The starting design was an antibody Fv against bacterial chorismate mutase, seated across a loop and neighboring helices of the enzyme. All structures and binding outcomes described here came from computation, and none was measured.

Target: MPTDDDTERARSLLAGMRASIDNIDAAIVYMLTERFRCTETVSRLKAEHDLPSADLVREAEQADRLRGLADEAGFSPDFAEAYLRFVIDHVMRHHDAIAAGETGVDLVRRSEHHHPNAI

Starting design: VH: QVQLVESGPALVKPTQTLTLTCSFSGFSLTNRDVILSWIRQPPGKALEWLALILAKGSKYYSSSLKTRLTISKDTSKSQVVLTMTNMDPVDTATYYCARLTKDGEHGAVGIDLWGRGTLVTVSS VL: QPVLTQPPSASGTPGQRVTISCSGSSSLIRNSDMSWYQQVPGTAPKLLIYGDKYRASGVPDRFSGSKSATSASLAISGLQSEDEADYYCAAIGYSLYNPVVFGGGTKLTVL

Folding the sequences together gives this model.
């Protein structure tokens, strides 16, 4: 039968782990935000300069790089590739919305400042 | 001379495994802008993409057939090999080896080289 | 599964201009480089157009390609009897899981 002290230590440990997860989730959201801003810039540059819409070799190289990083970190390479597939699919939906002239169908709001430390 | 030549059996029984070899010449698979692919065409029907392999060895498969397909390359023999398991009469088709190349001038990709194709009949 | 739709047939007389359409979802068309292939019966396909509008080497300039929001088009001006063939559009580079998507093909008859 666990003591009240054992249960209280478990609750404290659990709260600490949940706080860490919340902080990590926040960091992930901000990193995804910056990634989407970069890919949005790439999409606009392709359109402005009449560059090809697709780059199959580059996309495969991205997948390989991410799988390699996952392997080095002790994380599932298959999961890392699934993450990239999900992100790319959503970039394509956003690109389609811009091409159709829709506004407010964004994964990322347009920043008024280019620096992360601005207001 | 730049070319692709398919080789393999003309006749396969249902449930057997098909192995097709594409021998290529006049270009290198070490060029990162070059991709080799297998495409099939059932008699009187449309072209269907099966698989591709990139210069660095990354492989991609048609999602409907991926459990049955394996693509590999042997750079020393200038060959790409497709294996397709559990053959069925609906898999009767002409099988093409094809090259996708990223154009240096425009950066766009086309299927710019095709083998003559090899007819594979799947029949009891 | 992404789909490209072509009319099953088209026809024209010598000297005429014909167009062959290739339609798909906005996502498929916008995120792909469109290409066109000619297949004379009994032979392998031959690249005509890649990157939406660029002619492959050796292809006469009477062949041209274009792309809009939901379709691609192949135009053949000055139609000749040797243009009688099957024509396929393809979307290249949509994704790593659908890197090549073919249309159903169009049989062009020269009357």
């Amino acid at each position: 039968m666990p003591t009240d002290d054992d249960t209280e230590r478990a609750r404290s440990l659990l709260a600490g782990m949940r706080a860490s997860i919340d902080n990590i989730d926040a960091a992930i959201v901000y990193m995804l935000t910056e990634r989407f801003r970069c890919t949005e810039t790439v999409s606009r540059l392709k359109a402005e300069h009449d560059l090809p819409s697709a780059d199959l070799v580059r996309e495969a190289e991205q997948a390989d790089r991410l799988r390699g990083l996952a392997d080095e970190a002790g994380f599932s390479p298959d999961f890392a590739e699934a993450y990239l597939r999900f992100v790319i699919d959503h970039v394509m939906r956003h690109h389609d919305a811009i091409a159709a002239g829709e506004t407010g169908v964004d994964l990322v709001r347009r920043s008024e400042h280019h620096h992360p430390n601005a207001i | 001379q730049v070319q692709l030549v398919e080789s393999g059996p003309a006749l396969v029984k249902p449930t057997q495994t098909l192995t097709l070899t594409c021998s290529f010449s006049g270009f290198s698979l070490t060029n990162r802008d070059v991709i080799l692919s297998w495409i099939r065409q059932p008699p009187g029907k449309a072209l269907e993409w099966l698989a591709l392999i990139l210069a660095k060895g990354s492989k991609y498969y048609s999602s409907s057939l991926k459990t049955r397909l394996t693509i590999s390359k042997d750079t020393s023999k200038s060959q790409v090999v497709l294996t397709m398991t559990n053959m069925d009469p609906v898999d009767t088709a002409t099988y093409y080896c094809a090259r996708l190349t990223k154009d240096g001038e425009h950066g766009a990709v086309g299927i710019d080289l095709w083998g003559r194709g090899t007819l594979v009949t799947v029949s009891s | 599964q992404p789909v490209l739709t072509q009319p099953p047939s088209a026809s024209g007389t010598p000297g005429q201009r014909v167009t062959i359409s290739c339609s798909g979802s906005s996502s498929l068309i916008r995120n792909s480089d469109m290409s066109w292939y000619q297949q004379v019966p009994g032979t392998a396909p031959k690249l005509l157009i890649y990157g939406d509008k660029y002619r492959a080497s050796g292809v006469p300039d009477r062949f041209s390609g274009s792309k809009s929001a939901t379709s691609a088009s192949l135009a053949i001006s000055g139609l000749q009897s040797e243009d009688e063939a099957d024509y396929y559009c393809a979307a290249i580079g949509y994704s790593l899981y659908n890197p090549v998507v073919f249309g159903g093909g169009t049989k062009l008859t020269v009357l």

Numbering runs sequentially along each chain, without an antibody scheme. The heavy chain faced the target helix around Leu56, Val57 and Ala60, with salt bridges from heavy-chain Arg32 to target Glu61 and from heavy-chain Lys102 to target Asp55. The light chain shared that helix and also covered the target loop around Pro52 and Ser53 and the helical surface from Glu81 to Asp96. Each mutant was made from, and compared with, the best design so far, called the reference.

## Mutant 1: light-chain 92

Changing light-chain Ile92 to Leu, in CDR-L3, was predicted to be harmless but no help, so the reference stayed. Both isomers only grazed target Ala54. Light-chain Asp33 stopped packing against target Pro52, at no evident cost.

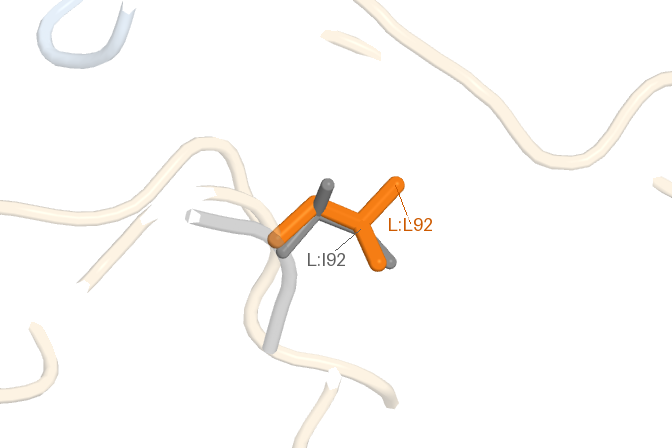
Light-chain Ile92 to Leu, with the old side chain gray and the new one orange; target residues, blue in close-ups, are too distant to appear here. Only one of the repeated predictions is pictured each time, with dashes for its possible hydrogen bonds; the text counts only contacts that most of the models share.

## Mutant 2: heavy-chain 56

For heavy-chain Lys56 to Asn, in CDR-H2, the predicted effect was neutral, and the mutation was dropped. Lys had only brushed target Glu61, and Asn was similarly loose beside Ala60, Glu61 and Asp64. Other changes may have balanced out: heavy-chain Ser58 lost its hydrogen bond to target Asp64, while light-chain Asp33 gained one to the backbone of target Ala54.

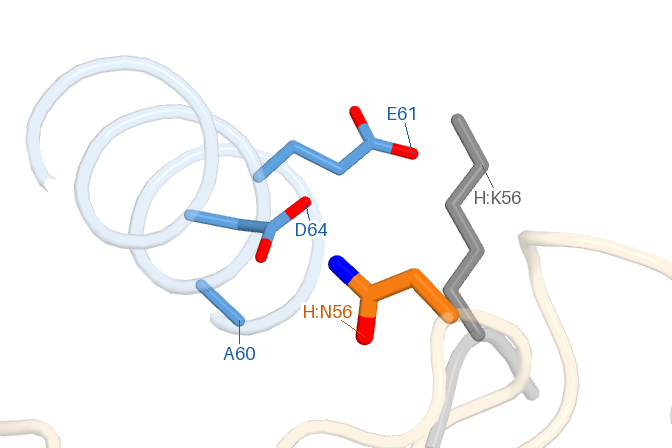
Heavy-chain Lys56 to Asn, with target Ala60, Glu61 and Asp64.

## Mutant 3: light-chain 33

Light-chain Asp33 to Tyr, in CDR-L1, was disfavored by the calculation and discarded. Asp had rested on target Pro52 and hydrogen-bonded to the backbone of Ser53. Tyr lay against target Pro52 and Ala54 without that bond, suggesting that extra packing could not replace a carboxylate's hold on the loop backbone.

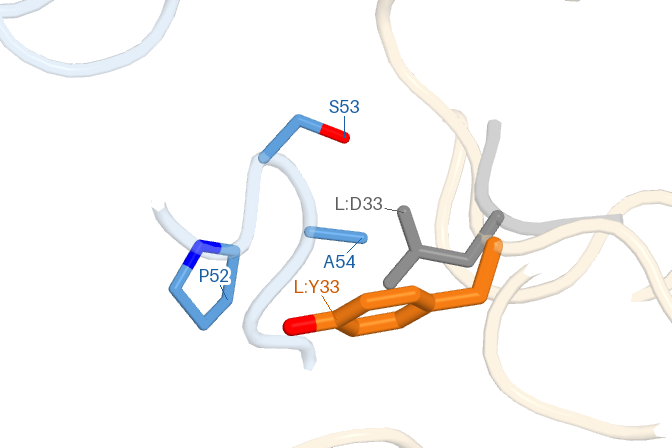
Light-chain Asp33 to Tyr, with target Pro52, Ser53 and Ala54.

## Mutant 4: heavy-chain 106 and 108, light-chain 95

Heavy-chain His106 to Arg and Ala108 to Pro, in CDR-H3, came with light-chain Ser95 to Gln, in CDR-L3. The calculation neither favored nor disfavored the set, and the reference stood. Arg, like His, skimmed target Pro52, while the new Pro pressed against it more closely than Ala had. Ser had lain loosely by target Leu56 and Glu59, whereas Gln hydrogen-bonded to target Asp89 and leaned on Met92. The contacts did not explain why these additions brought no benefit.

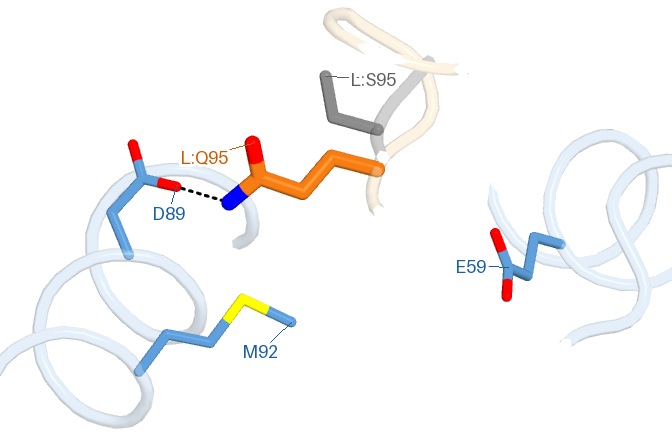
Light-chain Ser95 to Gln, with target Glu59, Asp89 and Met92.

## Mutant 5: heavy-chain 109

Heavy-chain Val109 to Phe, in CDR-H3, was favored by the calculation and became the reference. Val had made no lasting target contact, but Phe reached target Asp55 and Val57, where loop meets helix. The larger ring probably filled unused space. Heavy-chain Ile35 and Tyr60 also settled against target Val57 and Ala60, respectively.

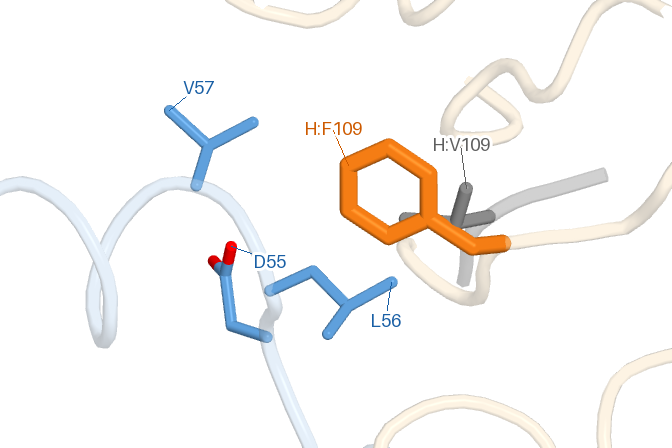
Heavy-chain Val109 to Phe, with target Asp55, Leu56 and Val57.

## Mutant 6: heavy-chain 100, light-chain 26 and 53

Heavy-chain Leu100 to Val (CDR-H3), light-chain Ser26 to Gly (CDR-L1) and light-chain Lys53 to Arg (CDR-L2) together had a negative predicted effect and were not kept. Val lost Leu's faint contact with target Leu56, and Gly lost Ser's with target His95 and Ala99. Arg preserved the salt bridge to target Asp50. Light-chain Asp33 also lost packing and a hydrogen bond at the target loop, a possible cause that could not be traced to one mutation.

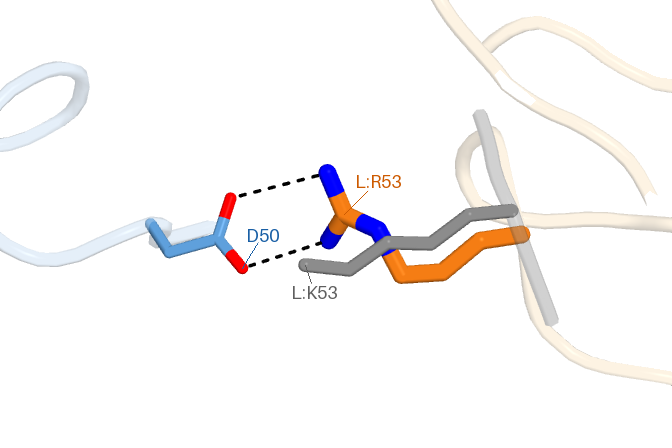
Light-chain Lys53 to Arg, with target Asp50.

## Mutant 7: light-chain 94

Light-chain Tyr94 to Ser, in CDR-L3, was predicted to be harmless, leaving the reference unchanged. Tyr had packed against target Met92, which Ser scarcely reached, so that ring contact appeared dispensable.

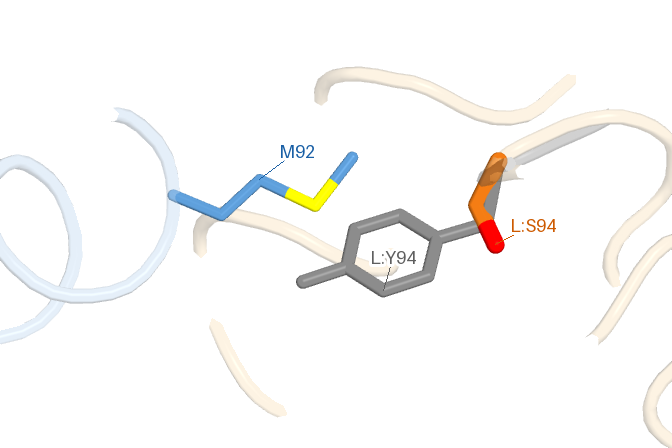
Light-chain Tyr94 to Ser, with target Met92.

## Mutant 8: light-chain 31

With light-chain Asn31 to His, in CDR-L1, the predicted effect was positive, and the mutation joined the reference. His retained Asn's packing against target Met92 and added a hydrogen bond to Asp96. A ring that both packs and hydrogen-bonds plausibly suited this mixed helical surface, although light-chain Arg30 and Lys67 lost hydrogen bonds to the target.

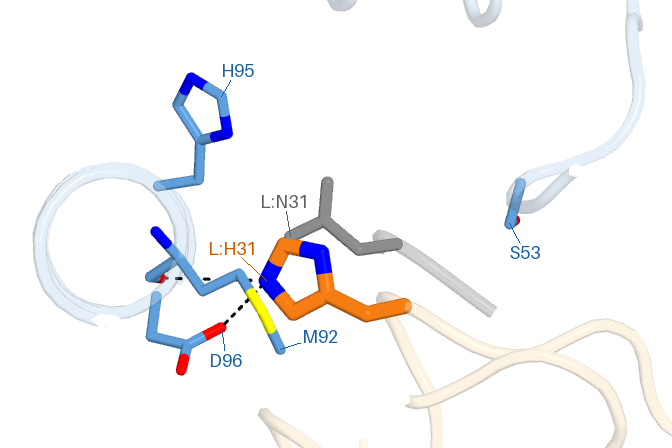
Light-chain Asn31 to His, with target Ser53, Met92, His95 and Asp96.

## Mutant 9: heavy-chain 54

Heavy-chain Leu54 to Asn, in CDR-H2, was predicted to be harmful and was set aside. Leu had sat against target Val57, while Asn merely grazed Ala60. The two side chains are similar in size, so the polar amide was probably a poor match for this nonpolar patch.

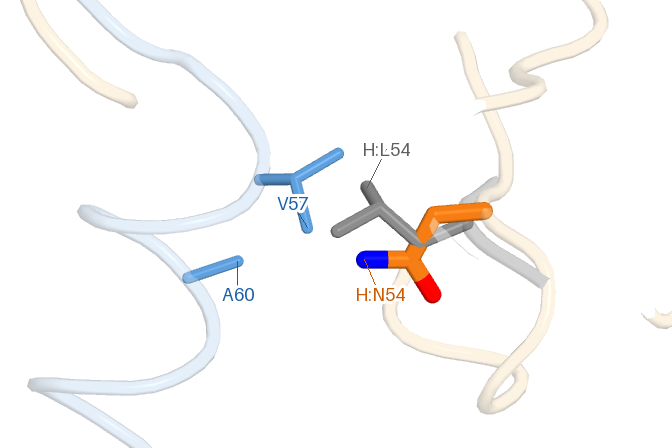
Heavy-chain Leu54 to Asn, with target Val57 and Ala60.

## Mutant 10: light-chain 32, 33 and 54

Light-chain Ser32 to Thr and Asp33 to Leu, in CDR-L1, were combined with light-chain Tyr54 to Ile, in CDR-L2. The calculation disfavored this mutant, and the reference stayed. Thr gained a backbone hydrogen bond to target Ser53, and Ile lost Tyr's marginal contact with target Asp50. Leu packed against target Pro52 and Ala54 but could not make Asp's bonds to the Ser53 and Ala54 backbone. That loss echoed mutant 3, though it was not isolated here.

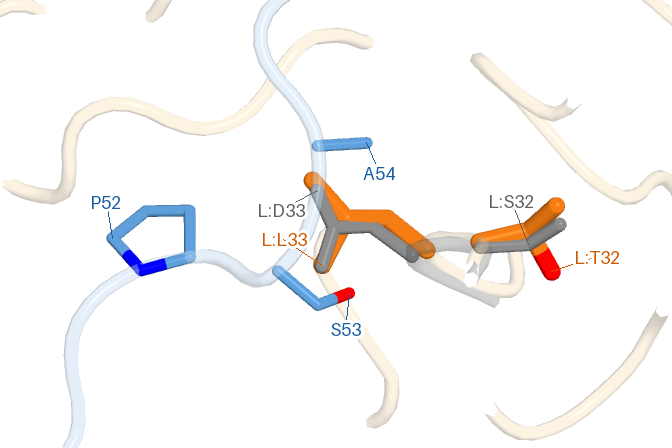
Light-chain Asp33 to Leu and Ser32 to Thr, with target Pro52, Ser53 and Ala54.

## Mutant 11: heavy-chain 107, light-chain 92 and 93

Heavy-chain Gly107 to Lys, in CDR-H3, accompanied light-chain Ile92 to Leu and Gly93 to Lys, in CDR-L3. The predicted effect was strongly negative, and none was retained. Heavy-chain Lys107 gained packing against target Pro52, both light-chain positions remained peripheral, and light-chain Leu96 came away from target Ala60. These shifts hardly explained so large a penalty. Since Ile92 to Leu had been harmless earlier, suspicion fell on replacing flexible glycines with long, charged side chains.

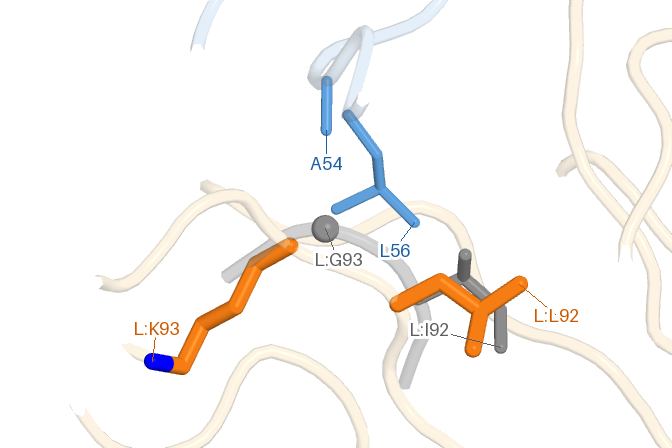
Light-chain Gly93 to Lys and Ile92 to Leu, with target Ala54 and Leu56.

## Mutant 12: heavy-chain 54, light-chain 96 and 97

Heavy-chain Leu54 to Phe came with light-chain Leu96 to Ile and Tyr97 to Phe, both in CDR-L3. The combination was predicted to be helpful and became the reference. Heavy-chain Phe54 spread from target Val57 onto Leu56 and Ala60, while light-chain Ile96 kept Leu's contacts with target Glu59 and Ala60. Light-chain Phe97 gave up Tyr's hydrogen bond to target Arg85 but nestled among Glu81, Leu84, Arg85 and Ile88. Broader nonpolar packing was a likely reason, although no single mutation could take the credit.

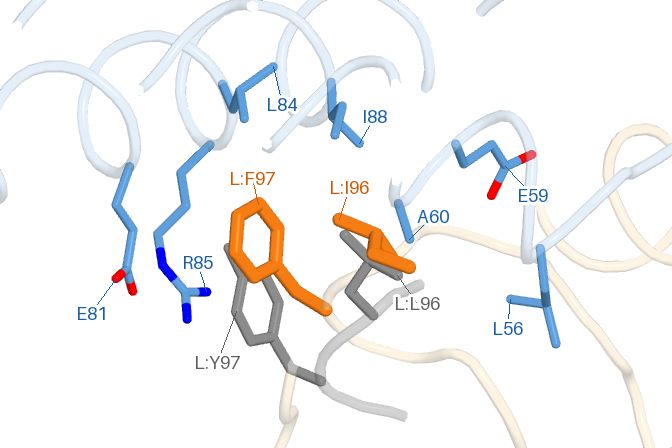
Light-chain Leu96 to Ile and Tyr97 to Phe, with target Leu56, Glu59, Ala60, Glu81, Leu84, Arg85 and Ile88.

## Mutant 13: light-chain 32

Light-chain Ser32 to Thr, now alone, had a neutral predicted effect and was not adopted. A glancing contact with target Ser53 became a backbone hydrogen bond, but light-chain Lys67 lost its bond to the same residue, perhaps an even trade. This suggested that mutant 10 had suffered from its other mutations.

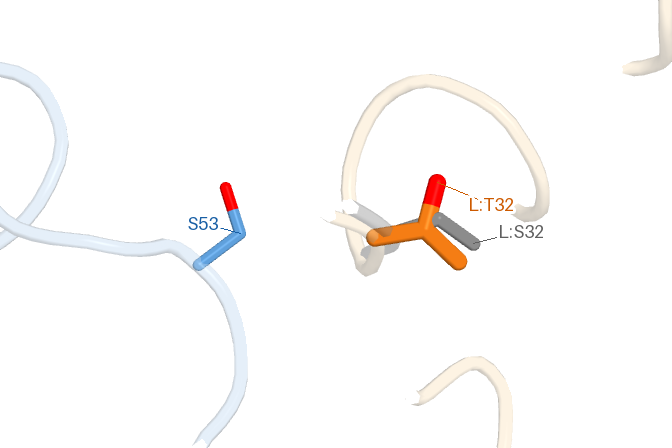
Light-chain Ser32 to Thr, with target Ser53.

## Mutant 14: heavy-chain 54, light-chain 54 and 97

Heavy-chain Phe54 to Glu, with light-chain Tyr54 to Val and Phe97 to His, was strongly disfavored by the calculation and discarded. Glu only skimmed target Leu56, Val57 and Ala60, and Val lost Tyr's slight contact with target Asp50. His kept just a trace of contact with target Arg85. Placing polar groups at both nonpolar patches probably accounted for the penalty, though their shares were unresolved.

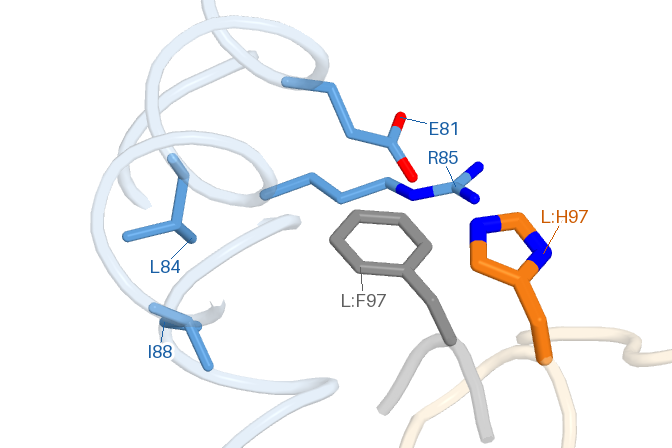
Light-chain Phe97 to His, with target Glu81, Leu84, Arg85 and Ile88.

## Mutant 15: light-chain 33

Light-chain Asp33 to Thr was predicted to be very harmful, so the reference held. Thr still touched target Pro52 but lost the packing against Ser53 and the hydrogen bonds to the Ser53 and Ala54 backbone. Light-chain Ser26 and Ser27 also lost contacts along the helix bearing target Met92. A short hydroxyl side chain apparently could not stand in for the carboxylate.

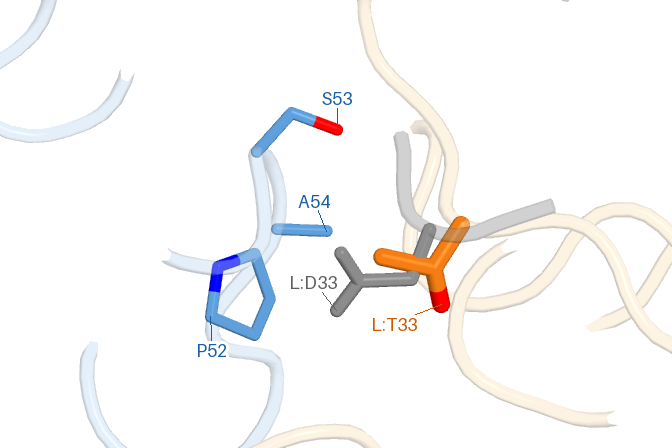
Light-chain Asp33 to Thr, with target Pro52, Ser53 and Ala54.

## The resulting design

The best design was mutant 12, carrying heavy-chain Leu54 to Phe and Val109 to Phe, plus light-chain Asn31 to His, Leu96 to Ile and Tyr97 to Phe. The calculation strongly favored it over the start, with moderate confidence in its predicted interface.

Final design: VH: QVQLVESGPALVKPTQTLTLTCSFSGFSLTNRDVILSWIRQPPGKALEWLALIFAKGSKYYSSSLKTRLTISKDTSKSQVVLTMTNMDPVDTATYYCARLTKDGEHGAFGIDLWGRGTLVTVSS VL: QPVLTQPPSASGTPGQRVTISCSGSSSLIRHSDMSWYQQVPGTAPKLLIYGDKYRASGVPDRFSGSKSATSASLAISGLQSEDEADYYCAAIGYSIFNPVVFGGGTKLTVL

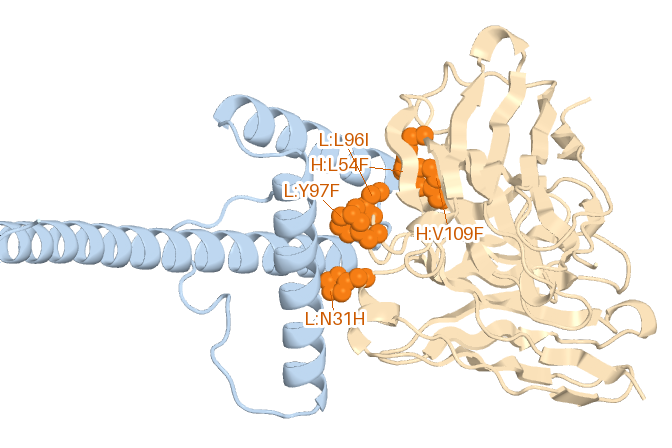
The final complex, with the target pale blue, the binder pale orange and side chains that differ from the start as orange spheres.

The predictions favored large nonpolar side chains against the target's helices: Phe at heavy-chain 109 by target Val57 and, tested as a group, Phe at heavy-chain 54 over Leu56, Val57 and Ala60, Ile at light-chain 96 by Ala60, and Phe at light-chain 97 by Leu84 and Ile88. They favored polar partners elsewhere: Asp at light-chain 33 for the target loop's backbone, and His at light-chain 31 beside target Met92, where its hydrogen bond finally went to His95. Salt bridges from light-chain Lys53 and heavy-chain Lys102 and Arg32 to target Asp50, Asp55 and Glu61 persisted, though their removal was never tested.

The clearest things to avoid, by these predictions, were replacing light-chain Asp33 and making heavy-chain 54 polar. Lysines in place of heavy-chain Gly107 and light-chain Gly93 were also suspect, and added contacts alone did not guarantee better predicted binding.